# Nanobody design against a Microbacteriaceae cupin domain

The target was an (S)-ureidoglycine aminohydrolase cupin domain-containing protein from Microbacteriaceae, possibly a single domain of it: MVDSSTNALQPGGMIDALALSLDLAPADNVVAGTPHTGFYELMDTDGRSVGIWELGVGTVTDTEIDEVFVVISGSATVEFDDSDETLSLRPGSVGRLGAGMRTRWTVTETLRKIYIT

The starting binder was a 116-residue nanobody (VHH): EVKLVESGGGLVQPGGSLRLSCAASGSTSRLAVMGWYRQTPGKQRDLVADITSSGATYYGDSVKGRFTISRDNTKNTVYLQMNSLKPEDTAVYYCYGRPHHEPFYWGQGTQVTVSS

Computed backbone of the complex, before any changes:
């Protein structure tokens, strides 16, 4: 999929990430609940991608890539298959994910994050 | 939109080998993760293996040591080399890919049957 709006965030511009409406669909790899998810890519230039991601209440699993994220709304926990570490996420949380990590995301209030990869 | 096309399935005897391929095409961002799930009738899909664009791999416990996943980023193609196949490996194998996050894109599936 190529999003024709991948350069929605131009130099000198801004976007209200909390107010932006995302197209949502049922999430894949659901462990619990019926969460819906979506994303909106703000910028994809020279191997750097910045966007907004949302996940509704429920639990999903994924294989991660290298990423830094900032939570802007909601709450969730992230568990990792290869460690006992658990992240408790809330607005303002900044996190780092590594390529190949297997994660379990349990969302308790619809979570929205900005991601930078 | 991303389109995933699998190939390489078929019928093989226990102990045999197969190599699956899956090519991604269409107007798309680079897929950050590509891999394979498999499904038997009446069961949920199981993650077999996947690989990130940087080369990090994951294998399900039941296939470690027997299956090898690899990826050619210039062709947007993922490969699954399946060795030492067992009857338990019989399933429909689905290629999948995702960009930076969901949603996932899925292939139509290819049947692998391991039977004497």
């Amino acid at each position: 999929m190529v999003d024709s709006s991948t350069n929605a965030l131009q130099p000198g511009g801004m976007i209200d990430a909390l107010a932006l409406s995302l197209d949502l669909a049922p999430a894949d790899n659901v462990v619990a609940g019926t969460p819906h998810t979506g994303f909106y890519e703000l910028m994809d230039t020279d191997g750097r991608s910045v966007g907004i991601w949302e996940l509704g209440v429920g639990t999903v699993t994924d294989t991660e890539i290298d990423e830094v994220f900032v939570v802007i709304s909601g709450s969730a926990t992230v568990e990792f298959d290869d460690s006992d570490e658990t992240l408790s996420l809330r607005p303002g949380s900044v996190g780092r994910l590594g390529a190949g990590m297997r994660t379990r995301w349990t969302v308790t209030e619809t979570l929205r994050k900005i991601y930078i990869t | 939109e991303v389109k995933l096309v699998e190939s390489g399935g078929g019928l093989v005897q226990p102990g045999g080998s197969l190599r699956l391929s899956c090519a991604a095409s269409g107007s798309t961002s680079r897929l950050a993760v590509m891999g394979w799930y498999r499904q038997t009738p009446g069961k949920q899909r199981d993650l077999v293996a996947d690989i990130t664009s940087s080369g990090a791999t994951y294998y399900g416990d039941s296939v470690k040591g027997r299956f090898t996943i690899s990826r050619d980023n210039t062709k947007n193609t993922v490969y699954l080399q399946m060795n030492s196949l067992k009857p338990e490996d019989t399933a429909v194998y689905y290629c999948y890919g995702r960009p930076h996050h969901e949603p996932f894109y899925w292939g139509q599936g290819t049947q692998v049957t391991v039977s004497s």

Residues are numbered sequentially along each chain, without an antibody numbering scheme. All structures and changes in binding described here came from computation, not experiment.

The starting site combined an acidic, polar stretch around target D62 and T63, a hydrophobic patch including target W53, I65 and Y115, and flanking residues at target D28, N29, A99 and R102. The binder's CDR3 covered the patch and paired R98 with target D62. CDR2 met target T63, A99 and R102, while framework residues Y37 and W106 hydrogen-bonded to target N29 and D28. Each variant was compared with the baseline, the best design up to that point. All mutations were in the binder.

## 1. D50Y, A56L, H101Y, F104Y

With D50Y and A56L in CDR2 and H101Y and F104Y in CDR3, predicted affinity fell. Y50 exchanged the aspartate's hydrogen bond to target T63 for bonds to the backbone of target E64 and G100, and L56 lost the alanine's contact with target A99. Y101 kept the histidine's packing on target W53 and Y115 and added hydrogen bonds to target E67 and K113. Y104 left target D28 and N29 to bond with D62.

The binder also shifted, breaking the bond from its Y37 to target N29. The larger side chains may have gained their new contacts at the expense of the original fit.

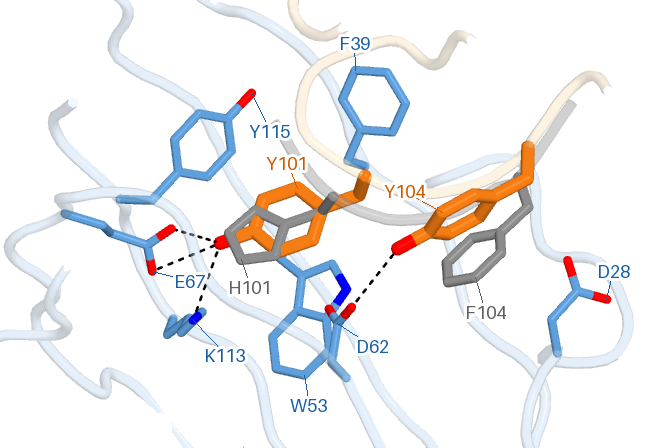
H101Y and F104Y near target D28, F39, W53, D62, E67, K113 and Y115, with old side chains in gray, new ones in orange and target residues in blue. Only one of the repeated predictions is pictured each time, with dashes for its possible hydrogen bonds; the discussion ignores those that don't recur across predictions.

## 2. A32Y, H100Y

Pairing A32Y in CDR1 with H100Y in CDR3 lowered predicted affinity. Y32 rested on target I65, as the alanine had. H100 had lain against target I65 and Y115, and the tyrosine extended this to target F39 and W53 while hydrogen-bonding to E67 and K113. These richer contacts do not explain the decline.

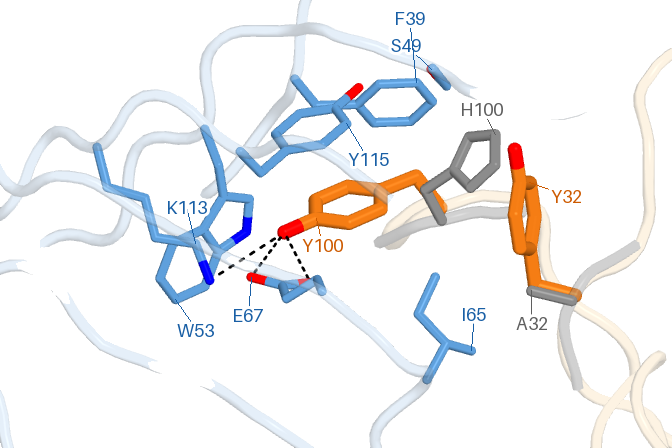
H100Y and A32Y with target F39, S49, W53, I65, E67, K113 and Y115.

## 3. T28M, Y58S

Predicted affinity rose with T28M in CDR1 and Y58S in CDR2. Neither residue at position 28 made lasting contact with the target. S58 stayed against target R102, like the tyrosine before it, and added a hydrogen bond to the backbone of target G100. A short polar side chain may suit this spot by reaching the backbone without crowding it, though the mutations were not tested separately. Both entered the baseline.

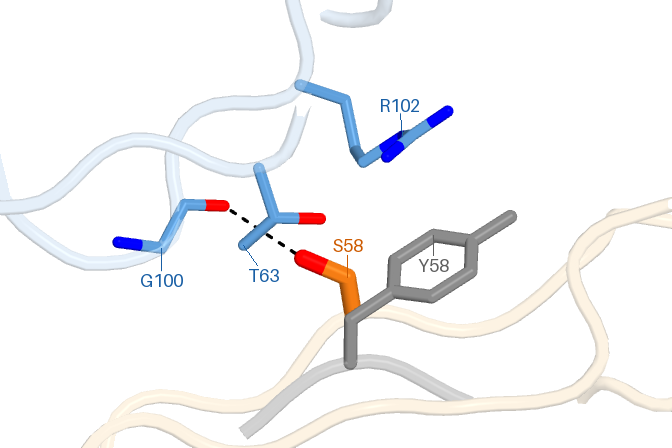
Y58S beside target T63, G100 and R102.

## 4. R98K, F104N

The CDR3 mutations R98K and F104N brought a large fall in predicted affinity. In the baseline, R98 formed a salt bridge with target D62 and F104 lay against target D28. The variant could not be placed reliably on the target, so its contacts were unknown. Lysine retains the charge but lacks arginine's broad hydrogen-bonding group, and asparagine gives up the aromatic surface. Either could have mattered.

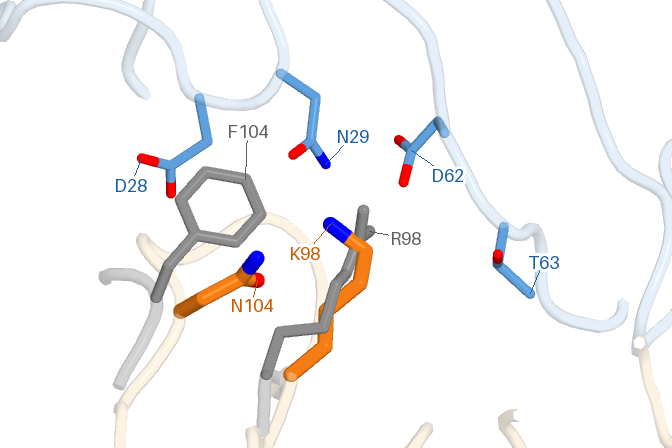
R98K and F104N with target D28, N29, D62 and T63.

## 5. A32G, T52F, Y96H, F104L

Combining A32G in CDR1, T52F in CDR2, and Y96H and F104L in CDR3 sent predicted affinity sharply down. Binder A32 and F104 had contacted target I65 and D28, respectively. T52 had only grazed target E64, I65, A99 and G100, and Y96 had no stable partner. No dependable binding arrangement emerged. Crowding by F52 or lost packing at positions 32 and 104 was plausible, but the causes could not be separated.

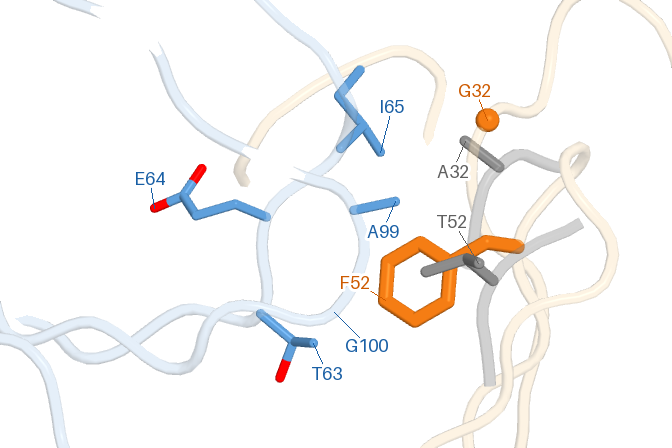
T52F and A32G with target T63, E64, I65, A99 and G100.

## 6. D50Y, S58D

When CDR2 carried D50Y and S58D, predicted affinity fell steeply. The mutations replaced the side chains that had hydrogen-bonded to target T63 and the backbone of target G100, and the variant's position on the target was uncertain. Tyrosine may be too bulky at position 50, consistent with the shift in variant 1. Aspartate at position 58 also cannot ordinarily donate a hydrogen bond as serine can.

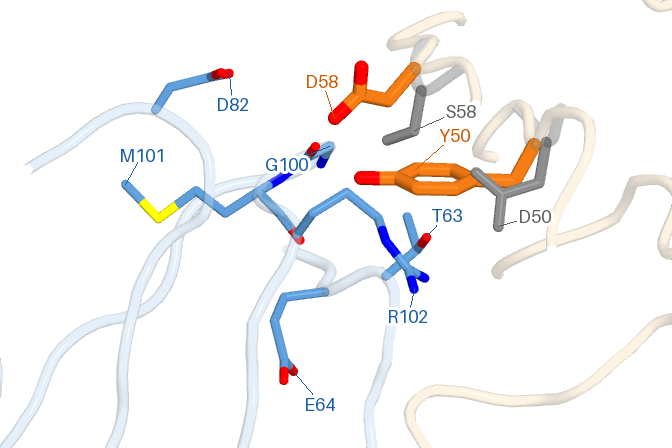
D50Y and S58D, with the variant laid onto the baseline's pose, near target T63, E64, D82, G100, M101 and R102.

## 7. A32Y, H101V

A32Y in CDR1 together with H101V in CDR3 cut predicted affinity substantially. Position 32 again kept its contact with target I65. V101 lay against target F39, W53 and Y115 but could not reproduce the histidine's hydrogen bond to target E67. Binder P103 and W106 also lost packing on target F39 and D28. Hydrophobic contact alone may be insufficient at position 101, although A32Y could have shared the cost.

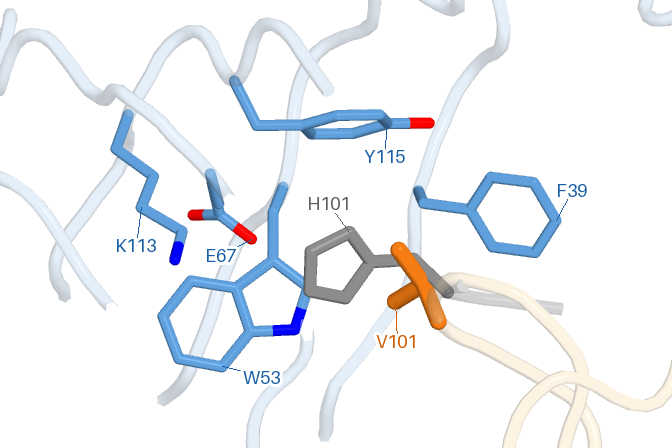
H101V among target F39, W53, E67, K113 and Y115.

## 8. A32S, P99Y

With A32S in CDR1 and P99Y in CDR3, predicted affinity rose. S32 preserved the alanine's contact with target I65 while staying small. P99 had no consistent partner, whereas Y99 hydrogen-bonded to target D44. That bond may have helped, as might freeing the loop from proline's backbone constraint. Both mutations were carried forward, despite some lost packing between binder W106 and target D28.

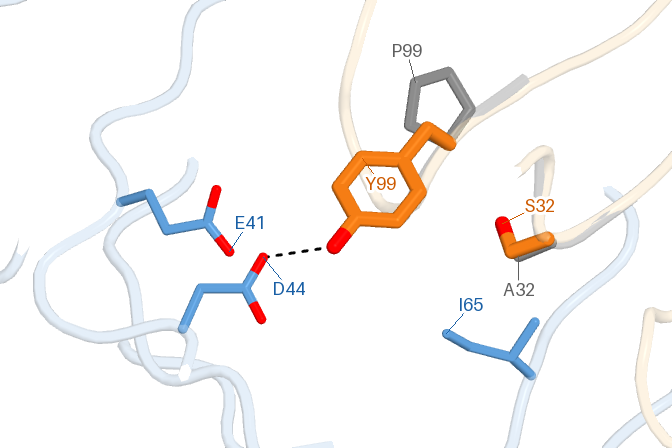
A32S and P99Y with target E41, D44 and I65.

## 9. V33Y, H101E

Predicted affinity dropped a long way with V33Y in CDR1 and H101E in CDR3. V33 had sat against target T63, while H101 had contacted target W53 and Y115 and bonded to E67. The variant yielded no trustworthy complex. Glutamate at position 101 would probably be repelled by target E67, and tyrosine might not fit the space that valine occupied.

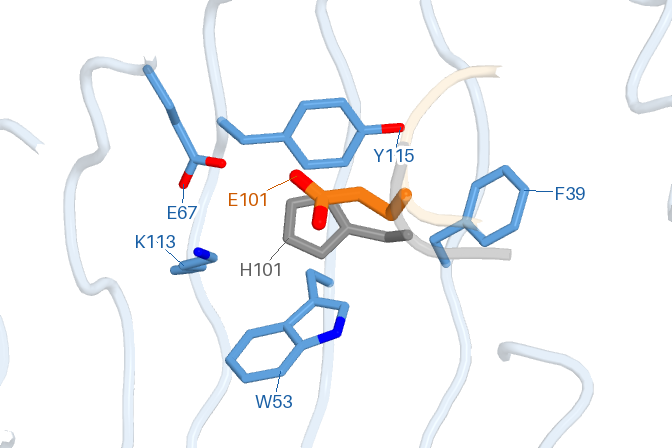
H101E with target F39, W53, E67, K113 and Y115.

## 10. E102G

The single CDR3 mutation E102G raised predicted affinity. The glutamate had leaned on target F39 but placed its negative charge near target E41. Glycine only brushed F39, and binder Y99 now packed against and hydrogen-bonded to target E41. Relief of charge repulsion probably outweighed the lost packing, with loop flexibility another possible contribution. G102 joined the baseline.

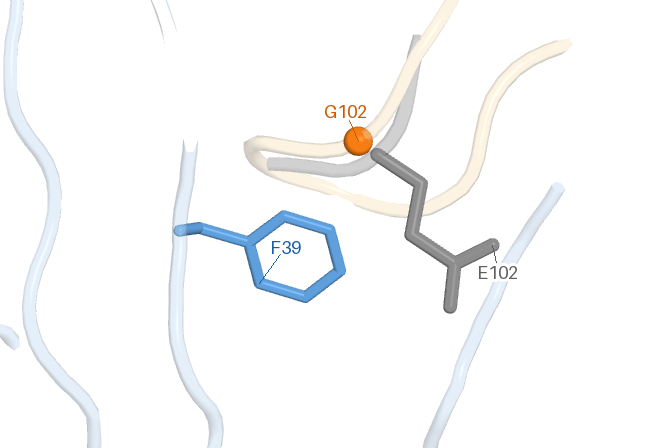
E102G next to target F39.

## 11. S58Y, Y99R

S58Y in CDR2 and Y99R in CDR3 produced a fall in predicted affinity. Position 58 touched target R102 with either side chain. Y99 had lain on target F39 and E41 and hydrogen-bonded to E41 and S49, but R99 found no steady partner despite the acidic surroundings. Binder Y37 also lost packing on target N29. The lost tyrosine contacts may have contributed, and the result agreed with variant 3 in favoring a smaller residue at position 58.

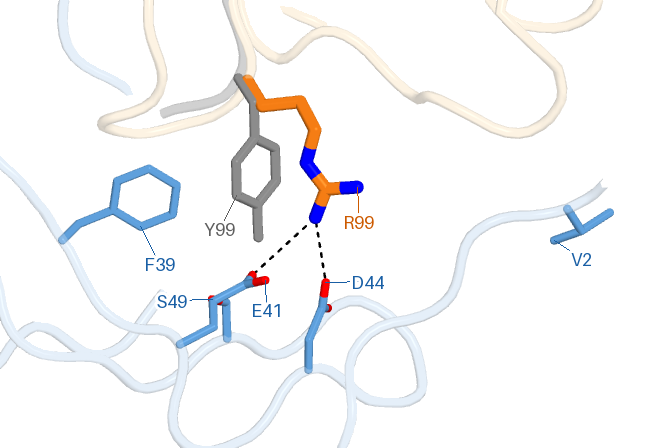
Y99R with target V2, F39, E41, D44 and S49.

## 12. S54R, Y105I

Introducing S54R in CDR2 and Y105I in CDR3 reduced predicted affinity. S54 had skimmed target A99, and R54 only skimmed target D66, without forming a salt bridge. Position 105 stayed out of regular contact with either residue. Binder Y99 lost its hold on target E41, suggesting an indirect effect on CDR3, but the mutated residues' own contacts did not explain the result.

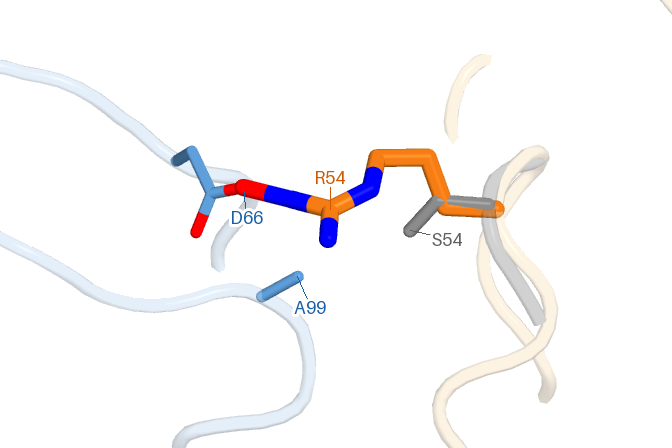
S54R near target D66 and A99.

## 13. V33S

On its own, V33S in CDR1 caused a large fall in predicted affinity. The valine had packed against target T63, whereas the serine met target I65 in a shifted complex. Binder Y37 left target N29 for T63, and binder Q44 replaced L47 against target R102. Valine's compact, branched hydrophobic side chain probably helped seat the binder, a role that neither serine nor the bulky tyrosine of variant 9 appeared to fill.

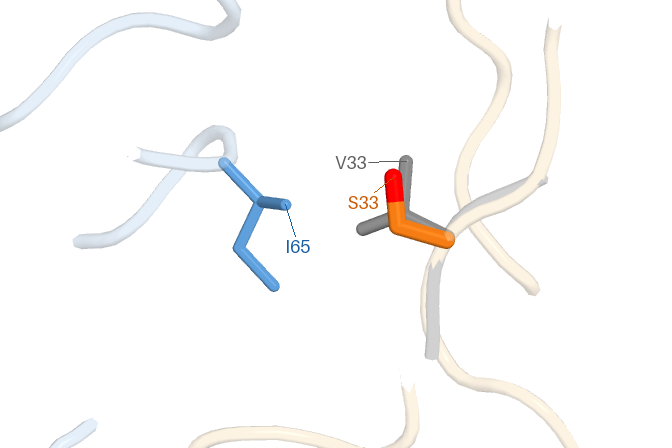
V33S near target I65, with the old binder laid onto the new pose.

## 14. R98K, F104I

Predicted affinity declined with R98K and F104I, both in CDR3. K98 retained the salt bridge to target D62 and bonded to the backbone of target T63. I104 still touched target D28 but lacked the phenylalanine's contact with target N29 and its backbone hydrogen bond to D28. Binder Y99 also disengaged from target E41. Since lysine preserved the charge pair, the loss of the ring at position 104 was a plausible cause, though it was not isolated.

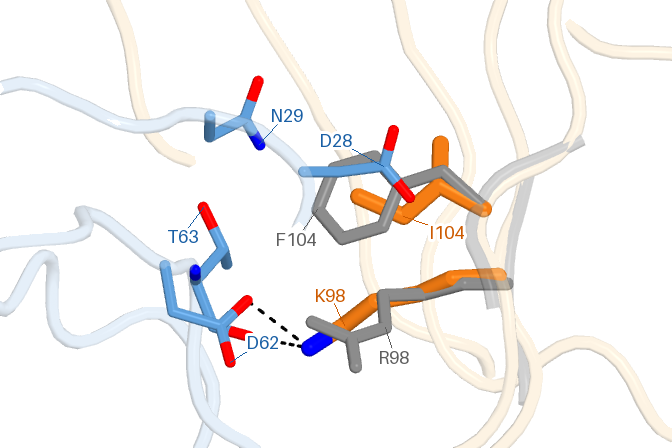
F104I and R98K with target D28, N29, D62 and T63.

## 15. D50N

With D50N alone in CDR2, predicted affinity fell sharply. Asparagine packed against and hydrogen-bonded to target T63 just as aspartate had, while binder Y99 lost contact with target E41. The local contacts did not account for so large a change. The negative charge may matter, perhaps through attraction to nearby target R102. That would also fit the variants carrying D50Y.

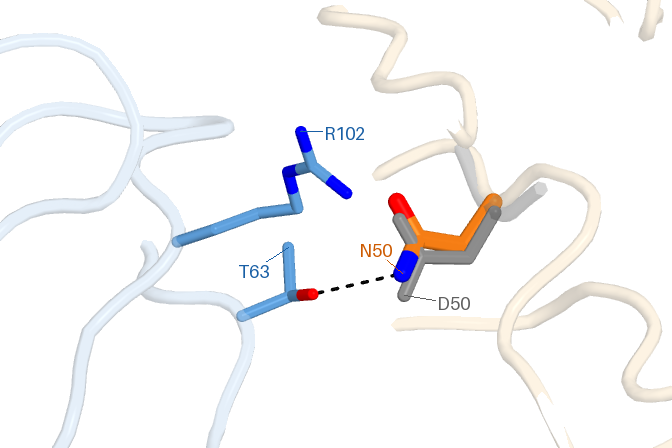
D50N with target T63 and R102.

## 16. S58N, Y99D, H100K, P103V

Combining S58N in CDR2 with Y99D, H100K and P103V in CDR3 raised predicted affinity. N58 kept the serine's contact with target R102 and hydrogen-bonded to the backbone of target G100. D99 gave up the tyrosine's contacts with target F39, E41 and S49. K100 left the histidine's place on target I65 and Y115, stayed beside target S49 and formed a salt bridge with target D44. V103 packed on target F39, which the proline had hardly reached.

Binder R98 gained a salt bridge to target E64, and binder H101 traded target W53 and E67 for a hydrogen bond to E41. Binder A56 lost contact with target A99. Better charge pairing probably compensated for the lost contacts, but no single mutation could be credited. All four were kept.

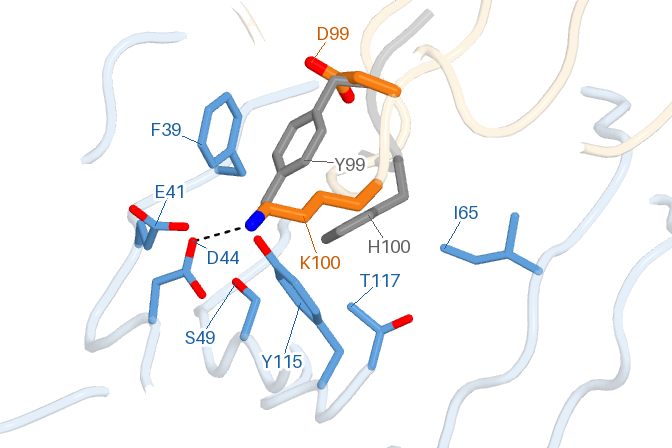
H100K and Y99D with target F39, E41, D44, S49, I65, Y115 and T117.

## Final design

Variant 16 was the best overall, with a confidently modelled interface and much higher predicted affinity than the start. It carried T28M, A32S, Y58N, P99D, H100K, E102G and P103V.

Final sequence: EVKLVESGGGLVQPGGSLRLSCAASGSMSRLSVMGWYRQTPGKQRDLVADITSSGATNYGDSVKGRFTISRDNTKNTVYLQMNSLKPEDTAVYYCYGRDKHGVFYWGQGTQVTVSS

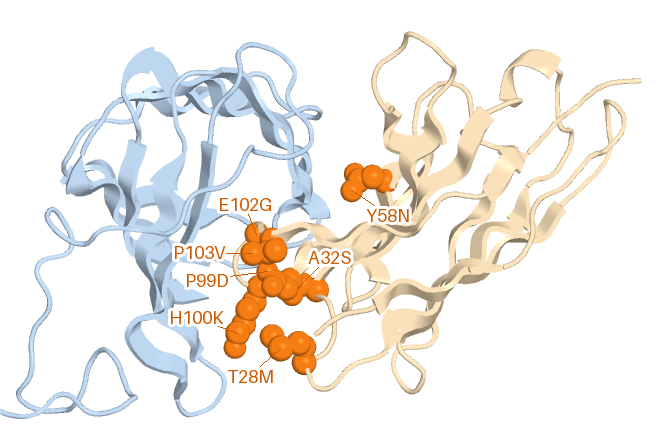
The final complex, with the target in pale blue, the binder in pale orange and side chains that differ from the start as orange spheres.

## What this target wants from a binder

The predictions favored keeping binder V33 and D50 against target T63. These positions had the clearest evidence, since a single mutation at either caused a large loss. Position 33 appeared to need a compact hydrophobic side chain, and position 50 a short acidic one. Around them, the best model had a small residue at binder position 32 against target I65 and a short, neutral polar residue at position 58 beside target G100 and R102. Framework Y37, L47 and W106 met target N29, R102 and D28, respectively.

In CDR3, the predictions favored well-placed partners for the target's acids: binder R98 for target D62 and E64, K100 for D44, and H101 for E41. Binder V103 supplied hydrophobic packing on target F39, and F104 an aromatic surface against target D28 and D62. These preferences were less certain because they came from combined mutations. Position 99 did not need to touch the target.

The predictions argued against glutamate at binder position 102, tyrosine at 32 or 50, and replacing H101 or F104. Extra aromatic contacts did not reliably help, and neither did positive charges that found no partner.